The target is the small subunit of a glycerol dehydratase reactivation factor from Fusobacteriaceae.

Target sequence: MDNRPNITLFCSDNIDREYINEILWGIEEEEIPYLLKIVPSKEVVKENYVSGTLEIGIGVLENGDALLTTRKYDKEYIQKANIFVEKNKLRDLGSNGARLVKGLPLR

Starting nanobody, numbered sequentially along the chain: QVQLVESGGGLVQAGGSLRLSCAASGLTLSDGESGWFRQAPGKEREFVAAIRVFGRTKYADSVKGRFTISRDNSKNTQYLQMNSLKPEDTAVYYCAANDEYIYRPNFEFDYWGQGTQVTVSS

Here is the predicted structure of the unmutated complex.
């Protein structure tokens, strides 16, 4: 059975890892696997982090915006939080990524 | 092709120390999680220690305070420092690793070494 995660995070390589920890912890608290890729900022685009079999994705842009979306969503994101100035929303953004995998109500 | 090669095992008296090494080729250890498992004769393979993404370390309760996992990224090698060894630590020790930053709630590894024997005598 394929054990690949259904959530992928693409994080711009200018972002220090400490700023995304709350997002990751939100996913981990829901006990859902994730794949994390650190990439050049130009590669943090929706077409990359929700392409193919990647149904749920989080892009962390070079300006610090974390964007949660799904492959089928017709707008740029379902939920956004800036990792520098909206730190108190980051845990919920991560948790909501995992809750989308589970089919649970968002927080 | 991925290869994990353990070394440093051997015979040691109780209370002694050993340092195991696992040299990796075909993957970069710092690109994912890696760890150590062990299997004693007649027992199931059991978790010993791991390095999670971003360097967080985890240990089995039976080895906490005695064993230390570490990694030297310039040599693409991970280590298990084993102190205050007990006869119960006798086992074949296996290196395990993944080649991506993948978090899984359970420790699940795609790549495994062949193992190195550690024998702790009274």
């Amino acid at each position: 059975m394929d054990n690949r995660p259904n959530i992928t995070l693409f994080c711009s390589d200018n972002i220090d890892r400490e700023y995304i920890n709350e997002i990751l912890w939100g996913i981990e608290e829901e006990e859902i696997p994730y794949l994390l890729k650190i990439v050049p900022s130009k590669e943090v685009v929706k077409e990359n982090y929700v392409s193919g079999t990647l149904e749920i994705g989080i892009g962390v842009l070079e300006n610090g915006d974390a964007l949660l979306t799904t492959r089928k969503y017709d707008k740029e994101y379902i939920q956004k939080a800036n990792i520098f100035v909206e730190k108190n929303k980051l845990r919920d953004l991560g948790s909501n990524g995992a809750r989308l995998v589970k089919g649970l109500p968002l927080r | 092709q991925v290869q994990l090669v353990e070394s440093g095992g051997g015979l040691v008296q109780a209370g002694g120390s050993l340092r195991l090494s696992c040299a990796a080729s075909g993957l970069t250890l710092s690109d994912g999680e890696s760890g150590w498992f062990r299997q004693a004769p007649g027992k199931e393979r059991e978790f010993v220690a791991a390095i999670r993404v971003f360097g967080r370390t985890k240990y089995a309760d039976s080895v906490k305070g005695r064993f230390t996992i570490s990694r030297d990224n310039s040599k693409n090698t991970q280590y298990l420092q084993m102190n205050s060894l007990k006869p119960e630590d006798t086992a074949v020790y296996y290196c395990a690793a993944n080649d991506e930053y993948i978090y899984r709630p359970n420790f699940e590894f795609d790549y495994w070494g062949q193992g190195t024997q550690v024998t702790v005598s009274s």

All structures and binding outcomes here are computed predictions, not measurements.

Is Tyr103His expected to increase the nanobody's affinity for the target? No, a decrease is expected, and the starting sequence remains the working design. In CDR3, either ring rests against the target's Glu28 and Tyr34, and the backbones of position 103 and Tyr34 stay hydrogen-bonded. The binder's Arg52 even gains a salt bridge to Glu28. These contacts do not explain the loss, though the smaller, more polar histidine may cover the surface less well.

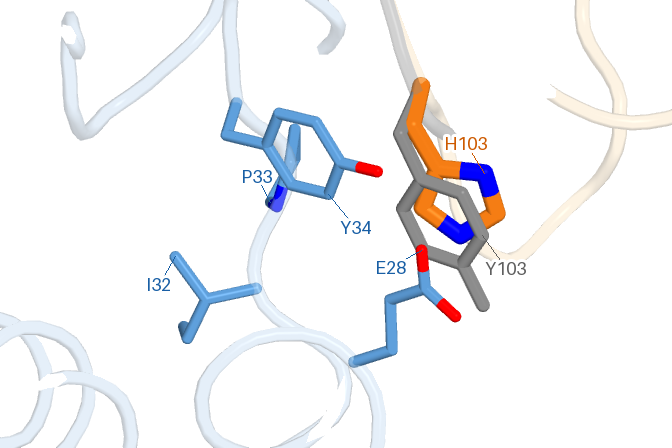
Tyr103His beside the target's Glu28, Ile32, Pro33 and Tyr34, with the old side chain gray, the new one orange and target residues blue. These views use one predicted model apiece and draw its polar contacts as dashes; some don't hold up in repeat predictions, and the text doesn't count them.

Would the Arg52Gly variant be preferred over the working design for engaging the target? No, the working design is predicted to bind far better. Arg52, in CDR2, has no lasting contact with the target, yet with glycine there the binder finds no reliable placement. The arginine may support the binding loops, or its charge may suit the acidic surface nearby.

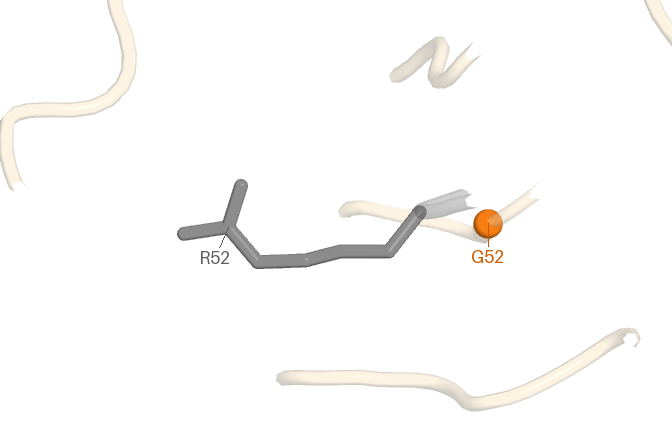
Arg52Gly, with no target residue near enough to be drawn.

How does a variant with Phe54Trp and Tyr103Arg fare against the working design? It fares far worse in the prediction. The binder's Phe54 lies against the target's Arg17, Leu24 and Leu36, while Tyr103 covers Glu28 and Tyr34. With one ring enlarged and the other replaced by a flexible cation, the complex has no dependable arrangement. Either change could be responsible.

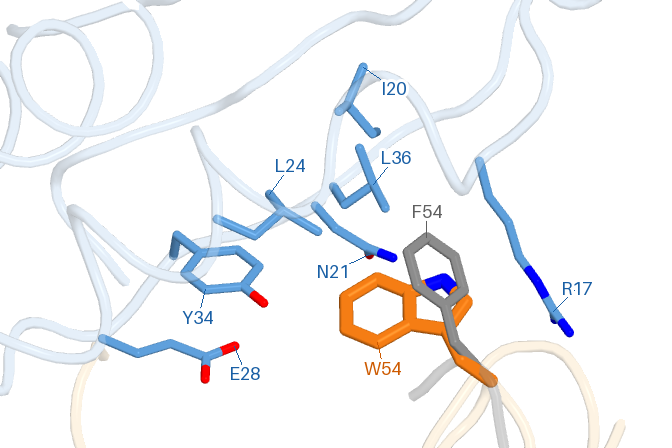
Phe54Trp, laid onto the earlier design's pose, among the target's Arg17, Asn21, Leu24, Glu28 and Leu36.

Is a variant with Val53Ile and Phe54Leu going to bind worse? No, it is predicted to bind better, and it becomes the working design. In CDR2, Val53 only grazes the target's Tyr34, whereas the longer isoleucine packs against it and adds a backbone hydrogen bond to the target's Arg17. Leu54 gives up the phenylalanine's contacts with Arg17 and Leu36 to settle along the target's helix, against Asn21, Leu24, Trp25 and Glu28. The two aliphatic side chains seem to fit this surface well, but their contributions cannot be separated.

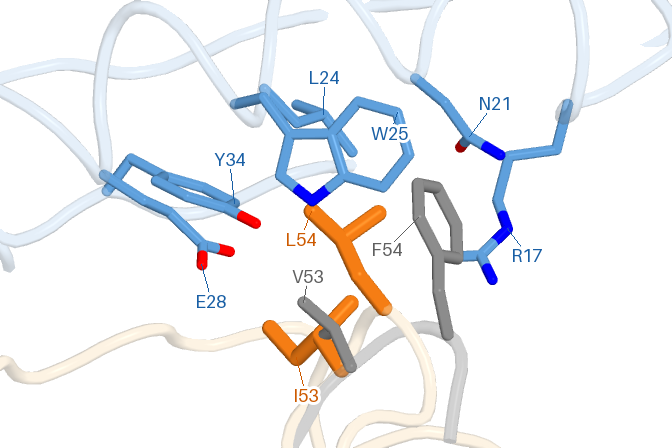
Val53Ile and Phe54Leu near the target's Arg17, Asn21, Leu24, Trp25, Glu28 and Tyr34, with the old binder laid onto the new pose.

Is it true that Leu54Tyr with Tyr103His would leave binding unaffected? No, predicted binding drops sharply. Tyr54 keeps the target's Asn21 and Leu24 and reaches Arg17, but leaves Trp25 and Glu28. His103 loses the tyrosine's contact with the target's Ile32. New bonds from the binder's Arg52 to Glu28 and from its Tyr101 to Arg17 do not compensate. Histidine was already unfavorable alone, so the tyrosine's share of the loss is uncertain.

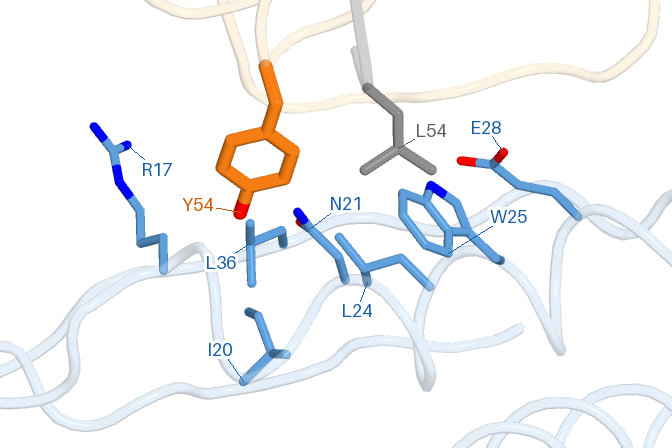
Leu54Tyr among the target's Arg17, Asn21, Leu24, Trp25 and Glu28.

Are Ile102Phe and Arg104Leu together expected to raise affinity? No, a large decrease is expected. In the working design's CDR3, Ile102 leans on the target's Leu35, and Arg104 has no consistent partner. The variant cannot be placed on the target with confidence. A bulkier ring might crowd the target's strand, or the lost charge might matter, but this round cannot tell us which.

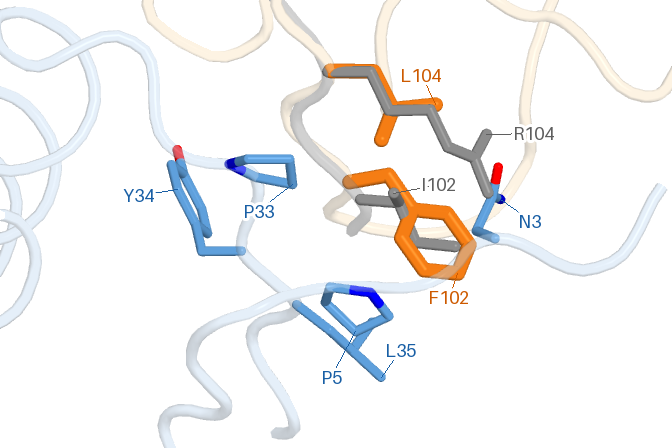
Ile102Phe and Arg104Leu near the target's Asn3, Pro5, Pro33, Tyr34 and Leu35.

Would Pro105Gly be preferred over the working design? No, the working design is favored by a wide predicted margin. The binder's Pro105 nestles against the target loop formed by Glu31, Ile32 and Pro33, and with glycine no convincing complex emerges. Glycine removes both the ring's packing surface and its restraint on the backbone, which probably leaves CDR3 less ready to bind.

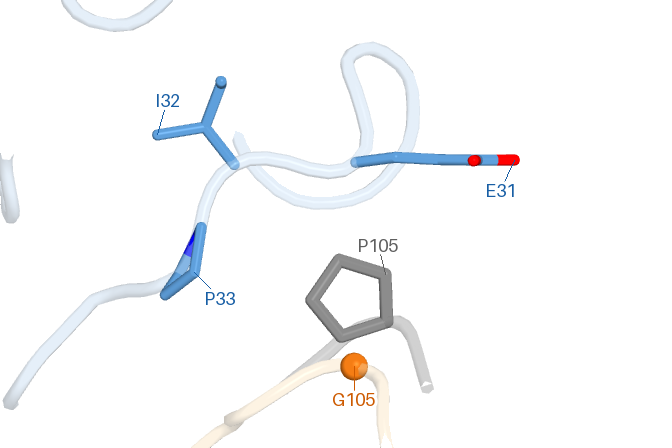
Pro105Gly beside the target's Glu31, Ile32 and Pro33.

How does Leu54Arg compare with the working design? It is predicted to fare much worse. The arginine still touches the target's Asn21 and Trp25 and forms a salt bridge with Glu28, while the binder's Tyr101 gains a hydrogen bond to the target's Arg17. But position 54 loses Leu24, and the binder's Pro105 slips off the target's Ile32. An ion pair appears to be a poor trade for hydrophobic packing on this helix.

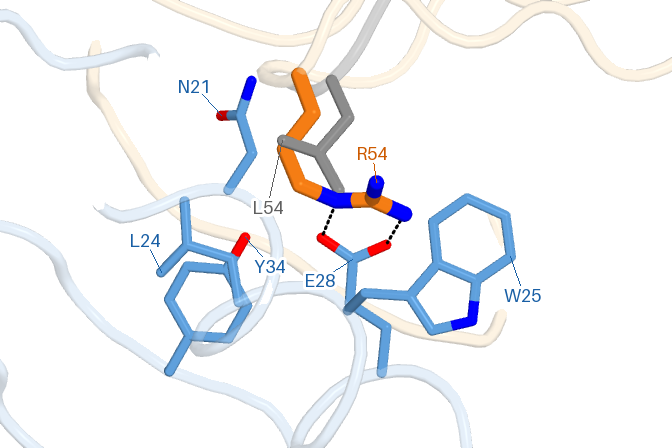
Leu54Arg among the target's Asn21, Leu24, Trp25, Glu28 and Tyr34.

Is Arg56His going to weaken binding? No, binding is predicted to improve, and the change is carried forward. Arg56 in CDR2 formed a salt bridge with the target's Glu28 in the starting design, but in the working design it merely brushes the target's Trp25. Histidine packs against Trp25 and hydrogen-bonds to Glu28. A compact ring with polar nitrogens plausibly suits a spot where an aromatic residue and an acid sit together.

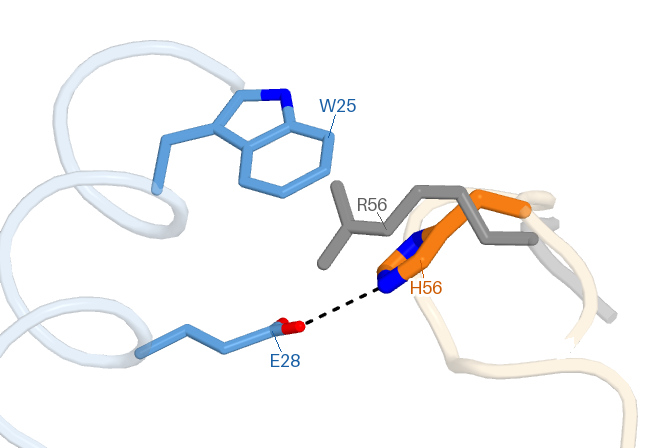
Arg56His beside the target's Trp25 and Glu28.

Would Leu54Asn leave binding as it is? No, modelled binding falls steeply. Where leucine packs against the target's Asn21, Leu24 and Trp25, asparagine only skims Asn21, Trp25 and Glu28. As in the arginine variant, the binder's Tyr101 gains a bond to Arg17 and its Pro105 loses Ile32. Asparagine is close to leucine in size, which suggests that this position needs hydrophobic character.

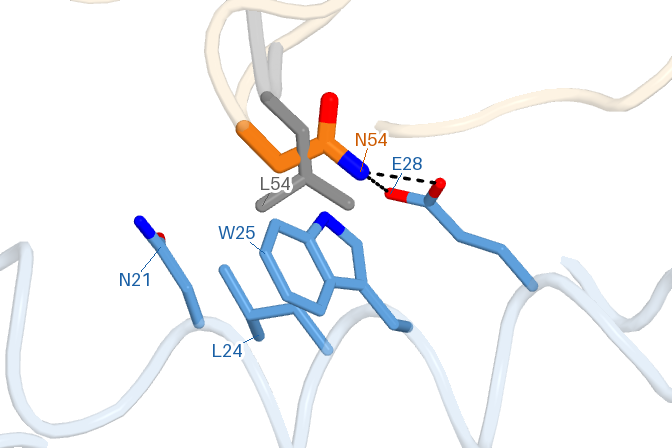
Leu54Asn among the target's Asn21, Leu24, Trp25 and Glu28.

Should we expect Tyr101Asp with Tyr103Ser to increase affinity? No, we should expect a large decrease. These CDR3 tyrosines pair backbone to backbone with a target strand, Tyr101 with Leu36 and Tyr103 with Tyr34, and both add packing. Small polar residues could in principle keep those hydrogen bonds, yet the variant has no trustworthy binding position. Lost cover at 103 or the new negative charge at 101 could each be the cause.

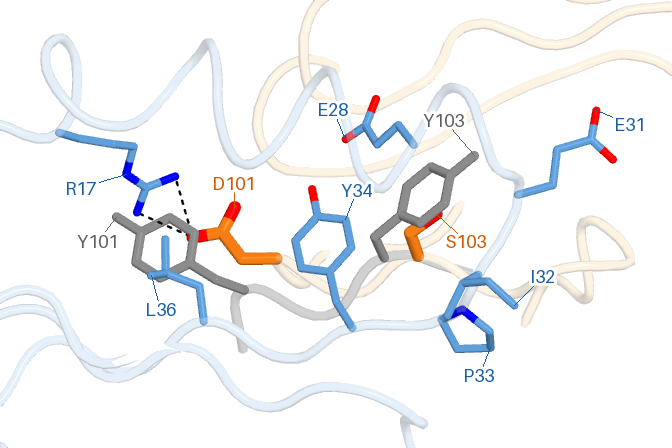
Tyr101Asp and Tyr103Ser near the target's Arg17, Glu28, Ile32, Tyr34 and Leu36.

Would Glu100Ile be preferred for engaging the target? No, neither version is predicted to bind better, so the glutamate stays. In CDR3, Glu100 rests on the target's Leu35, while isoleucine hardly reaches it. A hydrophobic residue seems to offer little without a close fit. The binder's Pro105 also loses the target's Ile32 here, so that contact alone is unlikely to explain the earlier drops.

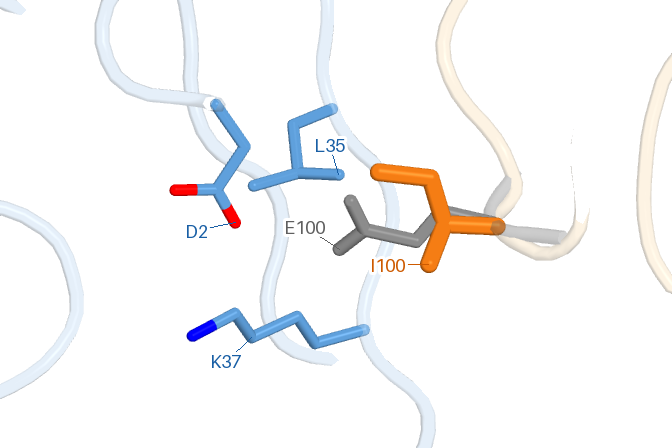
Glu100Ile near the target's Asp2, Leu35 and Lys37.

How does the pair Arg52Trp and Ile102Val fare? Far worse than the working design, by prediction. The binder's Arg52 just grazes the target's Glu28, and its Ile102 now packs against the target's Pro5. After both changes, no binding arrangement is reliable. The result fits a need for arginine at 52, but the shorter valine may also contribute.

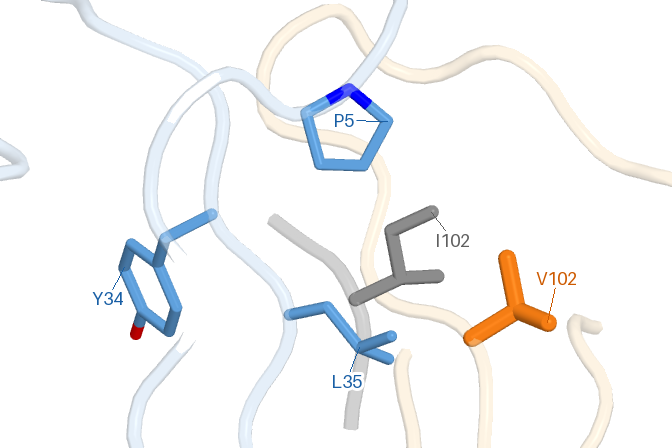
Ile102Val, laid onto the earlier design's pose, near the target's Pro5, Tyr34 and Leu35.

Is Pro105Tyr going to bind worse? Yes, it is predicted to bind much worse. Proline's fit against the target's Glu31, Ile32 and Pro33 gives way to an uncertain complex. Since both glycine and a large aromatic are unfavorable, proline's particular shape and backbone rigidity probably matter more than bulk.

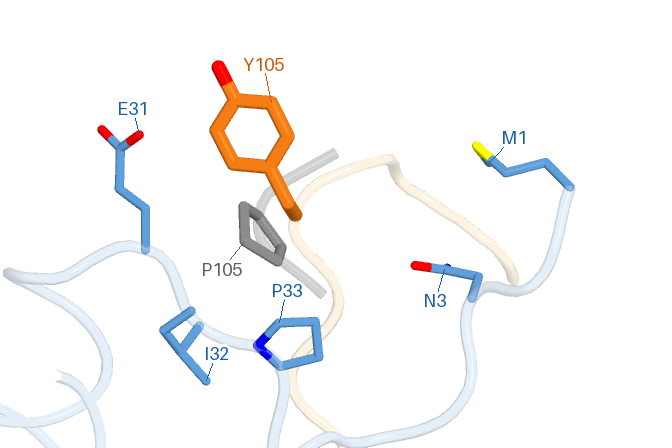
Pro105Tyr near the target's Met1, Asn3, Glu31, Ile32 and Pro33.

Is it true that Glu108Arg would leave binding unaffected? Yes, predicted binding is essentially unchanged, and the working design keeps Glu108. Either side chain at this CDR3 position hydrogen-bonds to the target's Asn3, though the variant loses the contact between its Pro105 and the target's Ile32. An uncharged amide can both donate and accept hydrogen bonds, which may explain why reversing the charge matters so little.

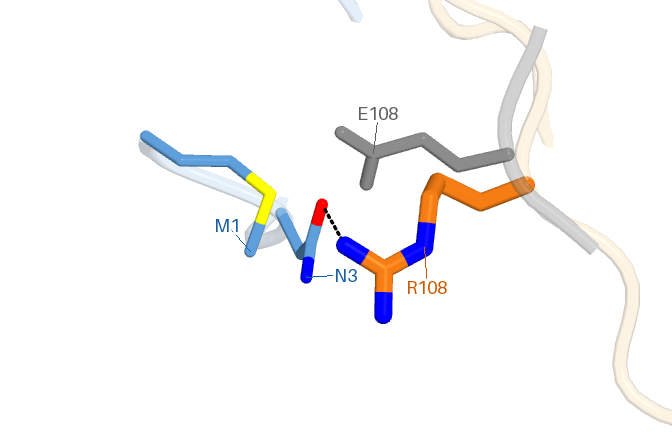
Glu108Arg beside the target's Met1 and Asn3.

Is Arg52Gln expected to increase affinity? No, a large decrease is expected. The arginine's faint touch on the target's Glu28 disappears, glutamine finds no stable partner, and the binder's Pro105 leaves the target's Ile32. Such small differences hardly account for the drop. Every replacement tried at 52 removes a positive charge, so attraction to the target's acidic residues is a possible explanation, as is support for the loops.

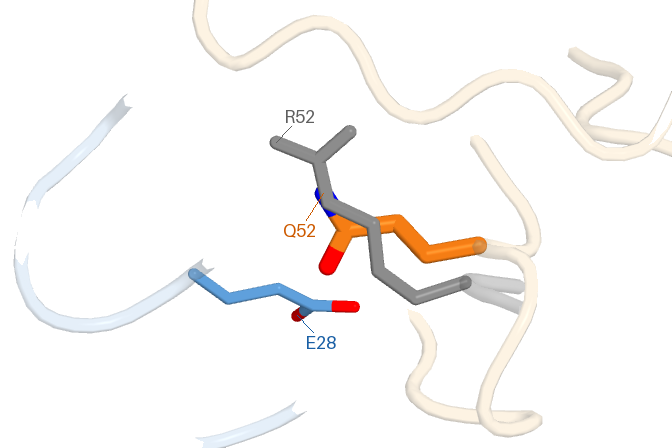
Arg52Gln near the target's Glu28.

Would Tyr101Trp be preferred over the working design? No, the two are predicted to bind about equally, and the change is not kept. Tryptophan preserves both the packing and the backbone hydrogen bond with the target's Leu36, and it also lies against the target's Arg17. The extra aromatic surface brings no apparent benefit.

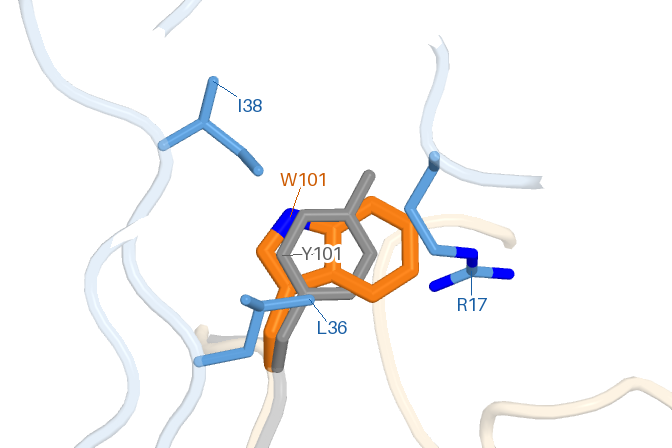
Tyr101Trp near the target's Arg17, Leu36 and Ile38.

How does Tyr101Gly compare with the working design? It is predicted to fare better, and it is adopted. Glycine gives up the packing against the target's Leu36 but keeps the backbone hydrogen bond. With tryptophan neutral and glycine favorable, the main chain seems to be what counts here. Glycine may let the loop meet the strand more comfortably, though the contacts do not show why it helps.

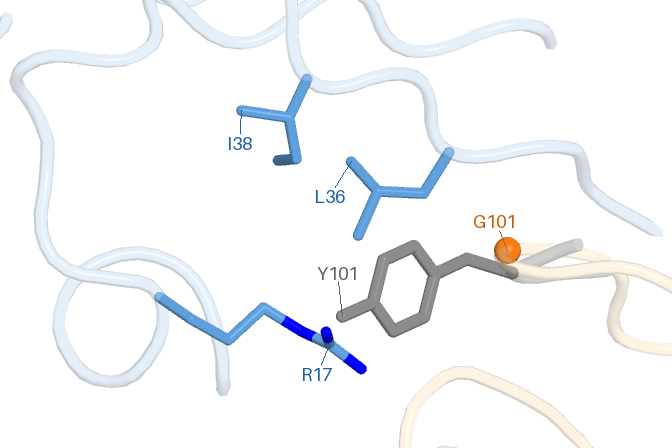
Tyr101Gly near the target's Arg17, Leu36 and Ile38.

The best design overall carries Val53Ile, Phe54Leu, Arg56His and Tyr101Gly. It is predicted to bind far better than the starting nanobody, with a confidently modelled interface.

Final sequence: QVQLVESGGGLVQAGGSLRLSCAASGLTLSDGESGWFRQAPGKEREFVAAIRILGHTKYADSVKGRFTISRDNSKNTQYLQMNSLKPEDTAVYYCAANDEGIYRPNFEFDYWGQGTQVTVSS

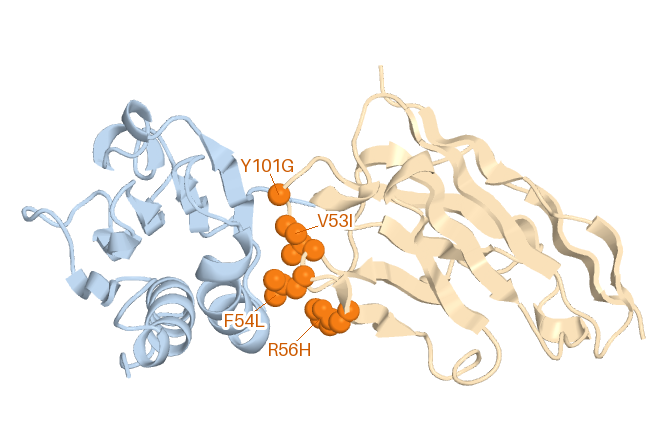
The whole final complex, with the target pale blue, the binder pale orange and the side chains that differ from the start as orange spheres.

So what does this target want from a binder? In CDR2, the predictions favor a branched hydrophobic leucine at 54 against the target's Asn21, Leu24 and Trp25, accompanied by Ile53 against Tyr34. They favor a small polar ring, His56, to meet both Trp25 and Glu28 of the target, and they favor keeping Arg52 despite its scant direct contact.

In CDR3, they favor backbone pairing with the target's Leu36 and Tyr34, through glycine at 101 and a full tyrosine ring at 103, followed by a rigid Pro105 against the target's loop from Glu31 to Pro33. The binder's Arg104 and Glu108 hydrogen-bond to the target's Asn3. Positions 100 and 108 each tolerate the replacement tried, while Ile102 and Arg104, never changed alone, are safest left in place. The predictions argue against polar or charged side chains at 54, histidine at 103, replacing Arg52 or Pro105, and assuming that an extra salt bridge or a larger ring will improve the fit.